The target is a cupin type-2 domain-containing protein from Chloroflexota.

Target sequence: MLSAQHKYSDEYRPLPAGLCWAQTETKEIEMRTTNLMENLEFHDGHPYAQPLYVDENGRVIRFMLKPGQMIAEHNAPSSPFYAVIIKGRGMFAGADGVEHEFGPRDILIFDKGENHTVRALDEPLIFAGFLHGVEGTRPDKIGGLLGDE

Starting minibinder sequence: SKRAVFYLIESLMKAAAKLNKKGIITKDEAIDLAYSLIESFKKYLDENTDEDDEDDKEESQKLYSLMMEKYYDVQAEIERNNQ

In silico complex, binder last:
Amino acid sequence: MLSAQHKYSDEYRPLPAGLCWAQTETKEIEMRTTNLMENLEFHDGHPYAQPLYVDENGRVIRFMLKPGQMIAEHNAPSSPFYAVIIKGRGMFAGADGVEHEFGPRDILIFDKGENHTVRALDEPLIFAGFLHGVEGTRPDKIGGLLGDE
Amino acid sequence: SKRAVFYLIESLMKAAAKLNKKGIITKDEAIDLAYSLIESFKKYLDENTDEDDEDDKEESQKLYSLMMEKYYDVQAEIERNNQ
Repeated sequence: MLSAQHKYSDEYRPLPAGLCWAQTETKEIEMRTTNLMENLEFHDGHPYAQPLYVDENGRVIRFMLKPGQMIAEHNAPSSPFYAVIIKGRGMFAGADGVEHEFGPRDILIFDKGENHTVRALDEPLIFAGFLHGVEGTRPDKIGGLLGDE
Repeated sequence: SKRAVFYLIESLMKAAAKLNKKGIITKDEAIDLAYSLIESFKKYLDENTDEDDEDDKEESQKLYSLMMEKYYDVQAEIERNNQ
């Protein structure tokens, strides 16, 4: 359980100066970080959807597609889907099935249950996707690449 | 039925993550196996959906979308297992 240093009781009983930062960092550092352009991994036969972080509040997924790879039409039944393109260009379609081209720094927002498709164009396509948590599916442990052991 | 096939595919994807956790198959093998299972499910749905029946098409799309959610959950387990 992540927490700051001991509270007020420490005011009258001072903690050792500089509390062992290694121990404090191990217990109290909560920020999880990754660079979306580092450690890229692509699969020859299919798109790679790599969950980075999954808990009761949401999912963060990195998508890595080789040129021409596609994700077939589907939707997120329990959440909107928010996507931000990091590198490359792709054709994305929403509920009307009409493909539009998007590229780096574009943000796409799909409603809960909105069908969508993805197709990478002539370059590797990298985008991040975000979903809200799914009621009734509360994992015991934080999942994904940055999750707990 | 479509639901029976859905359950079978889901169970097989979960098994892939467990085999990976036990070190029996690699991360890449588990990911590829899970993806091939959702491709097989998509093919099954394509072959077993009446294209003239809007309710049947909607059911197939719903089942595939639910399977994609299960696939992402399995992938999250695989990624955690191999961090």

All structures and outcomes described here are computed, so they are plausible predictions that no measurement has confirmed.

The first design makes the replacement A76G in helix 3 of the binder, where alanine rests against target P51 and V54 and forms a backbone hydrogen bond with target G144. Predicted affinity decreases, and the starting sequence remains the baseline, the best design so far. Glycine only grazes P51 and G144. The alanine methyl group probably fills a small hydrophobic space, and glycine may also loosen the helix.

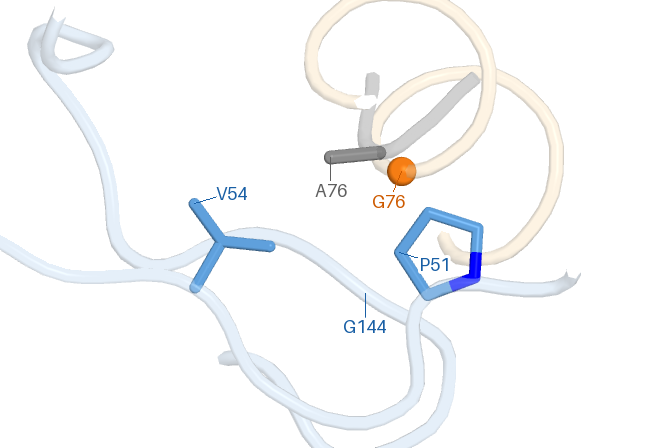
A76G beside target P51, V54 and G144, with the old side chain in gray, the new one in orange and target residues in blue. These views use one predicted model apiece and draw its polar contacts as dashes; some don't hold up in repeat predictions, and the text doesn't count them.

S65D alters a helix 3 serine that hydrogen bonds to both the backbone and side chain of target N75. This design scores far below the baseline. Aspartate keeps those bonds and reaches target P77, but binder Q61 loses target E73 and N115, and binder L66 loses P77. A larger, charged group seems to fit here only at its neighbours' expense.

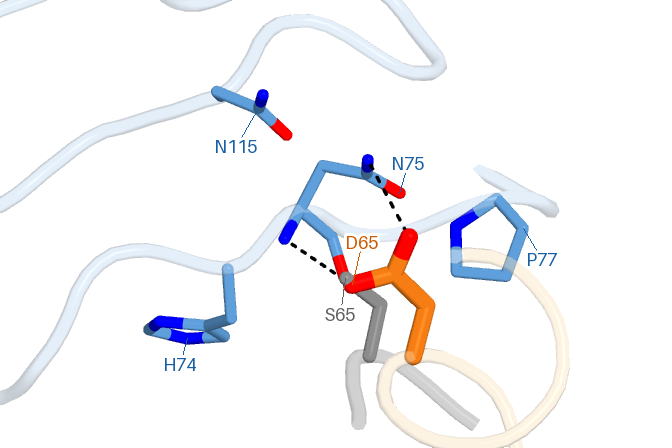
S65D with target H74, N75, P77 and N115.

Near the end of helix 3, E79A replaces a glutamate that hydrogen bonds to target Y48 and Q50 and lies against G144 and L145. The replacement is predicted to be deleterious. Alanine retains only the G144 contact, which suggests that the reach and hydrogen bond acceptors of glutamate are useful here.

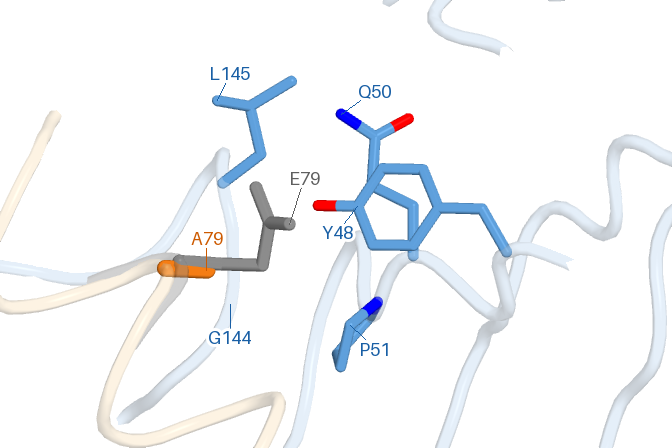
E79A with target Y48, Q50, P51, G144 and L145.

In helix 2, Y35R substitutes arginine for a tyrosine that leans on the target loop residues H46 and P47. Predicted affinity decreases sharply, and the binder can no longer be placed reliably on the target. A flat aromatic ring suits histidine and proline surfaces, and a flexible cation is presumably a poor substitute.

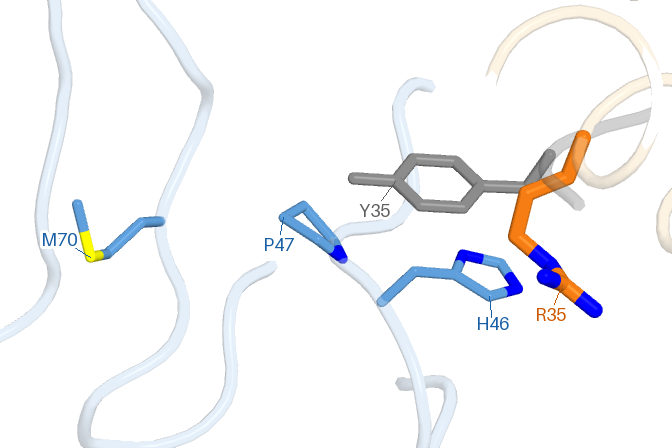
Y35R with target H46, P47 and M70.

Y35N exchanges the same tyrosine, with its contacts to target H46 and P47, for a short amide. The change is predicted to destabilize the complex greatly. No dependable binding arrangement emerges, so there are no new contacts to interpret, but asparagine may be too short and polar to cover this loop.

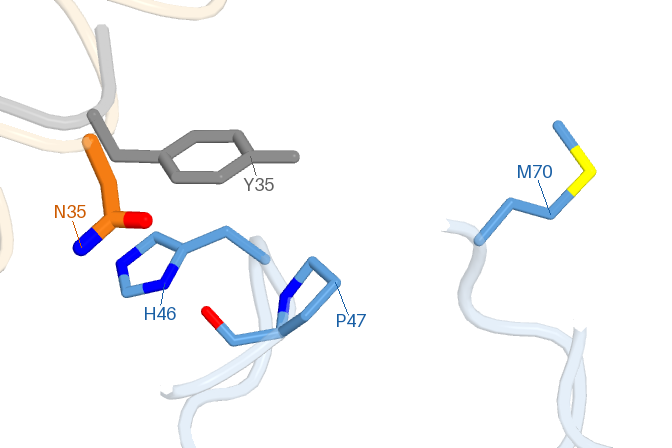
Y35N with target H46, P47 and M70.

Binder Q75, in helix 3, hydrogen bonds to the backbone of target A49 and touches P51 on the same strand. With Q75W, the design scores far below the baseline, and its position on the target becomes uncertain. The bulky indole probably cannot fit against the strand while reproducing the amide's hydrogen bond.

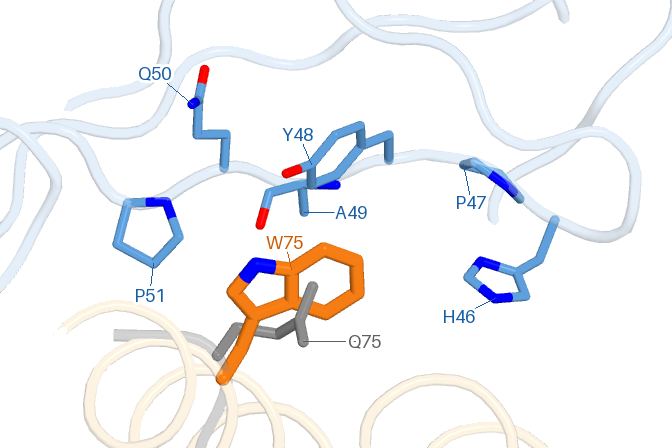
Q75W with the target segment from H46 to P51.

Y35Q places glutamine at the binder position where tyrosine covers target H46 and P47. Predicted affinity decreases. Glutamine still meets H46 but gives up P47, and its extra length may explain why it costs less than asparagine. Since the still longer arginine fares poorly, the three replacements together point to a preference for an uncharged ring over length alone.

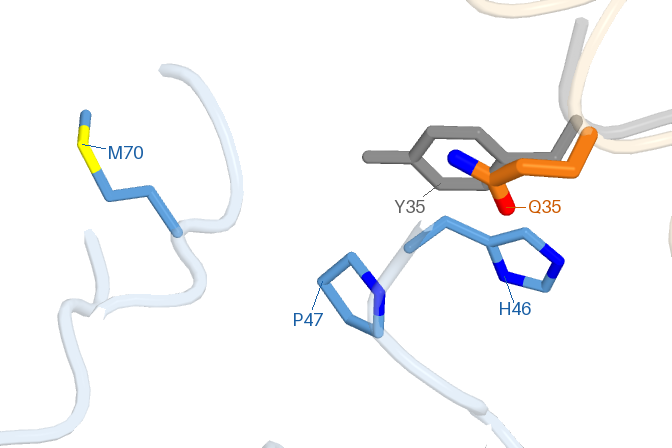
Y35Q with target H46, P47 and M70.

K27N changes a helix 2 lysine that forms a salt bridge with target E41 and a hydrogen bond with Y48. The replacement is predicted to be strongly deleterious. Asparagine makes no persistent contact with the target, most likely because it lacks both the charge and the reach of lysine.

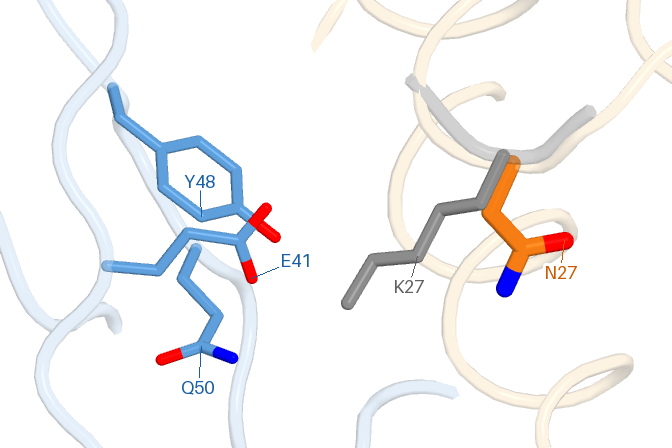
K27N with target E41, Y48 and Q50.

Further along helix 2, K42E reverses the charge of a lysine that only brushes target A72. The design scores below the baseline. Glutamate makes the same marginal contact and the rest of the interface is unchanged, so the contacts do not explain the result.

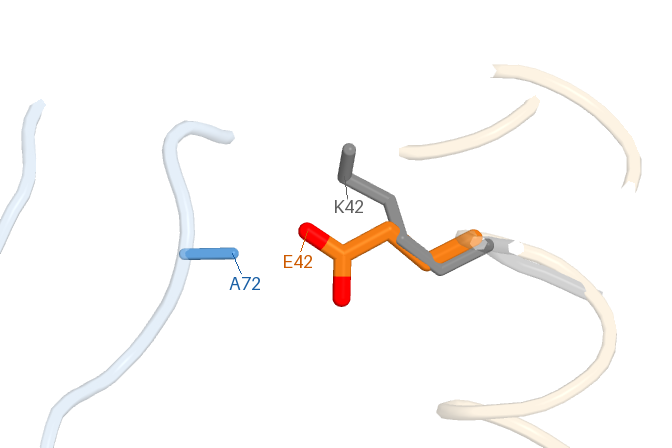
K42E with target A72.

Y64H puts histidine in place of a helix 3 tyrosine that lies across target A72 and H74. This is predicted to destabilize the complex. Histidine keeps H74 and gains a hydrogen bond to the backbone of target E73, but it loses A72, while binder Q61 lets go of target E73 and N115. The new bond apparently does not repay those losses.

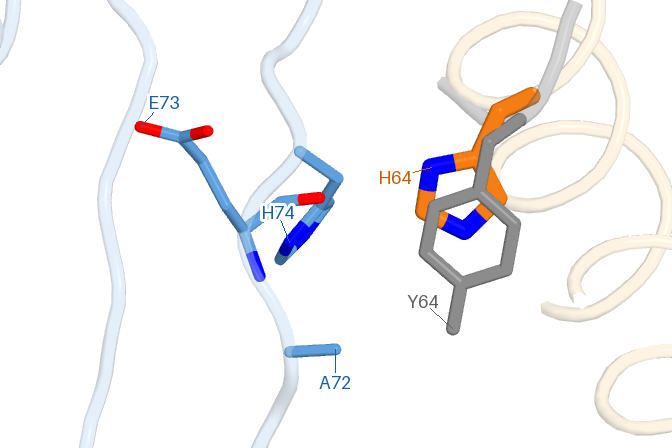
Y64H with target A72, E73 and H74.

The helix 2 aspartate replaced in D32F hydrogen bonds to target H43 and H46. Predicted affinity decreases with phenylalanine, which cannot form these bonds and only skims H46. Binder D28 also loses its contact with H43. From this position, the histidine pair appears to need a polar partner more than a hydrophobic one.

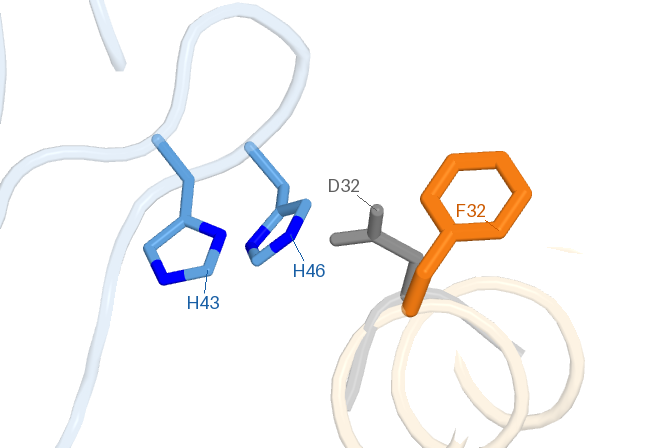
D32F with target H43 and H46.

A76H introduces histidine where the binder's alanine meets target P51, V54 and G144. The design scores far below the baseline and yields no trustworthy model of the complex. Crowding is the likely cause. Considered alongside A76G, the result suggests a space that rewards a methyl group but cannot hold a ring.

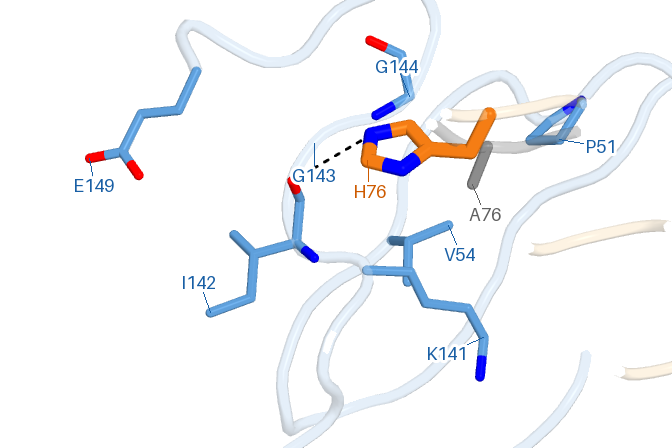
A76H with target P51, V54, K141 to G144, and E149.

E69K reverses the charge of a helix 3 glutamate that sits against target P77. A large decrease in predicted affinity follows, and the binding mode is left unresolved. Target R59 is nearby, so lysine may turn a favorable electrostatic environment into a repulsive one, although the original glutamate shows no salt bridge to it.

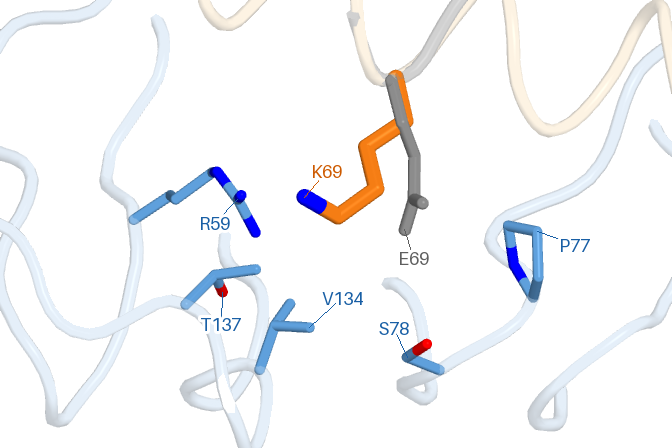
E69K laid onto the earlier design's pose, with target R59, P77, S78, V134 and T137.

L66E replaces a helix 3 leucine that also contacts target P77. Predicted affinity increases, and this design becomes the baseline. Glutamate has only a glancing contact with P77 and no new interaction appears, so the contacts do not account for the gain. One possibility is that this position is largely exposed to solvent and better suited to a charged side chain.

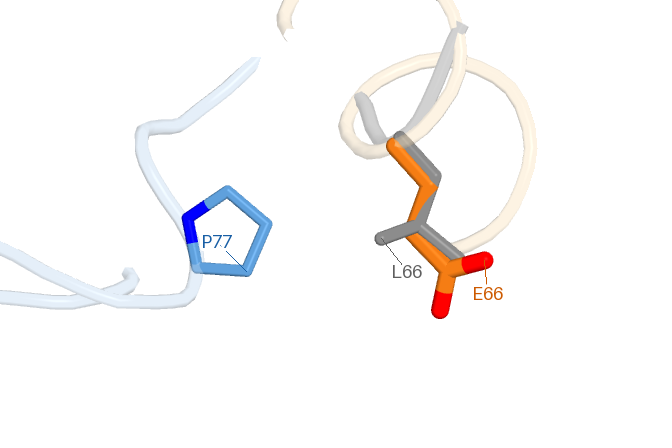
L66E with target P77.

With L66E carried forward, Y64V substitutes valine for the binder tyrosine that covers target A72 and H74. The replacement is predicted to be highly deleterious. Valine loses both contacts and scarcely reaches target E73, and binder Q61 again parts from E73 and N115. Histidine kept H74 and cost less against its own baseline, so a ring probably matters here; valine's low helix propensity may add to the penalty.

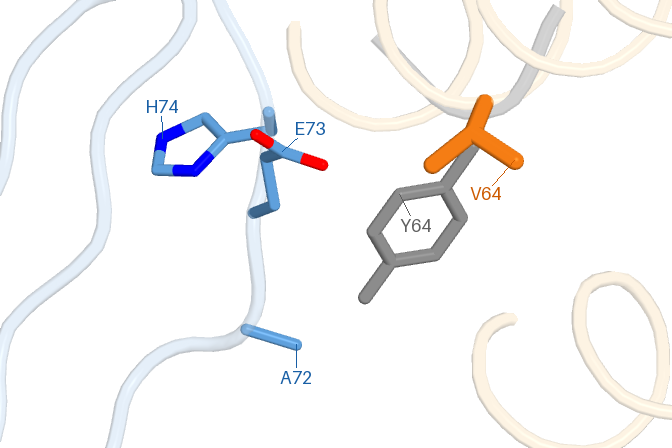
Y64V with target A72, E73 and H74.

Q75N shortens by one methylene the binder glutamine that bonds to the backbone of target A49 and touches P51. The change is predicted to stabilize the complex, and it joins L66E in the baseline. Asparagine preserves both interactions, while binder Y72 gains a hydrogen bond to target H74 and binder A76 gains contact with target G143. Binder R80 also loses its proximity to the like-charged target K141. Against this, binder K27 loses its bond to target Y48, and binder E79 comes near the like-charged target E41. On balance, the shorter amide may let helix 3 settle more closely, which would also fit the result with tryptophan.

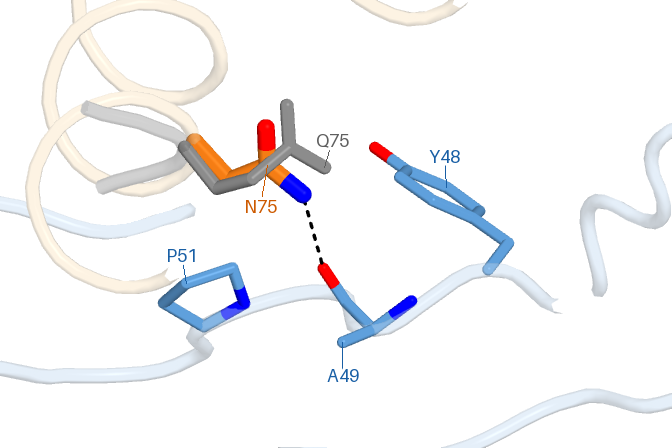
Q75N with target Y48, A49 and P51.

D28K reverses the charge of a helix 2 aspartate that touches target H43 and lies close to the negatively charged E41. The design scores below the baseline. Lysine forms no salt bridge with E41 and has little contact with H43. Although binder K27 regains target Y48, binder Q83 loses a hydrogen bond to the backbone of target G144, and binder K21 approaches target K141. Relieving an apparent repulsion seems not to offset these changes.

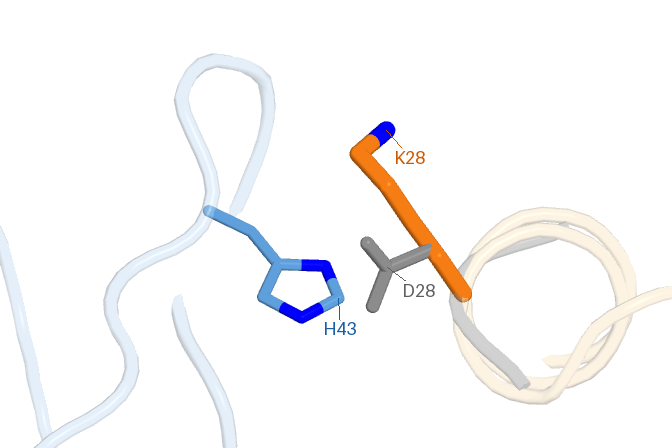
D28K with target H43.

E47A removes a helix 2 glutamate that has no lasting contact with the target. The replacement is predicted to be neutral and is not kept. Alanine likewise stays clear of the target. Binder R80 loses its hydrogen bonds to the backbone of target D148 and E149, which suggests that these bonds to the end of the chain contribute little.

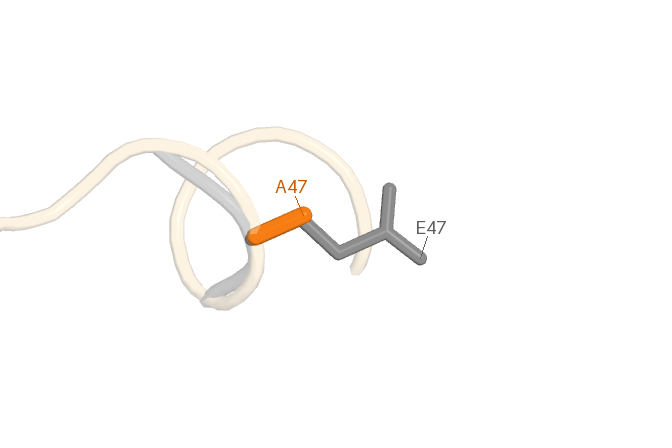
E47A, with no target residue close enough to be drawn.

In helix 3, E77I exchanges another glutamate without a regular target partner for isoleucine. Predicted affinity is essentially unchanged, and the baseline stands. Isoleucine finds no partner either, and binder S65 loses its contact with target P77 at no evident cost. Added hydrophobic surface probably offers little where the target does not meet it.

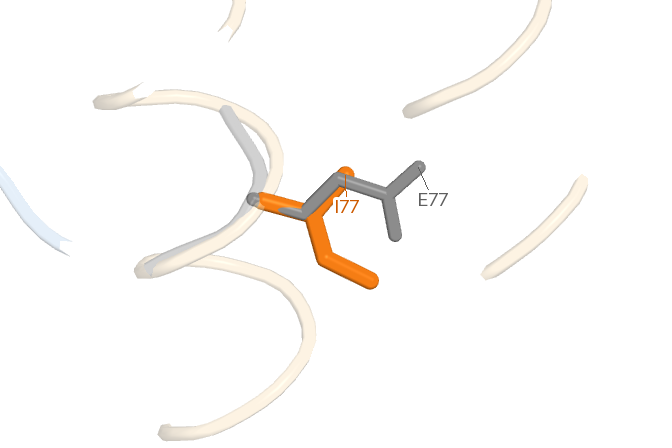
E77I, with no target residue near enough to be shown.

The best design overall carries L66E and Q75N, and it scores far above the starting design.

Final sequence: SKRAVFYLIESLMKAAAKLNKKGIITKDEAIDLAYSLIESFKKYLDENTDEDDEDDKEESQKLYSEMMEKYYDVNAEIERNNQ

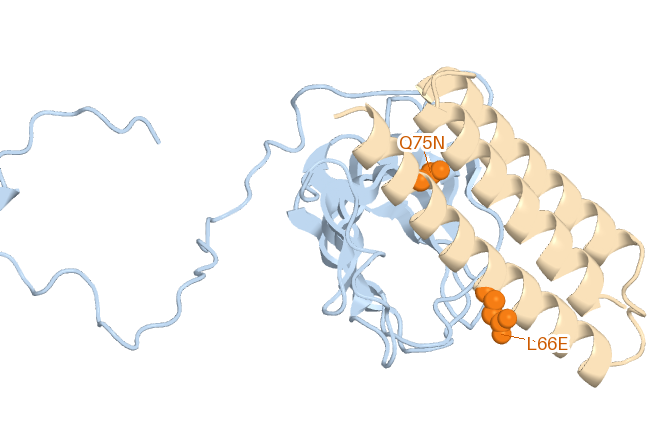
The whole final complex, with the target in pale blue, the binder in pale orange and the side chains from L66E and Q75N as orange spheres.

The predictions favor a binder that engages this target through helices 2 and 3. On helix 2, they favor a long cation at position 27 for target E41, a hydrogen bonding aspartate at 32 for target H43 and H46, and an aromatic ring at 35 over target H46 and P47.

On helix 3, the preferred side chains are tyrosine at 64 against target A72 and H74, a small polar serine at 65 for target N75, and glutamate at 69 beside target P77. Further along, they are a short amide at 75 for the backbone of target A49, alanine at 76 against target P51 and V54, and glutamate at 79 for target Y48 and Q50. Glutamate is also favored over leucine at the peripheral position 66. Binder Y72 lies against target A49, I61 and F63, and binder D73 pairs with target R59, although no replacement tests either position.

The changes to avoid, according to the predictions, are bulky rings at binder positions 75 and 76, glycine at 76, aspartate at 65, loss of the tyrosines at 35 and 64, and charge reversal at 28, 42 or 69. The replacements at 47 and 77, which make no sustained contact with the target, bring no predicted benefit.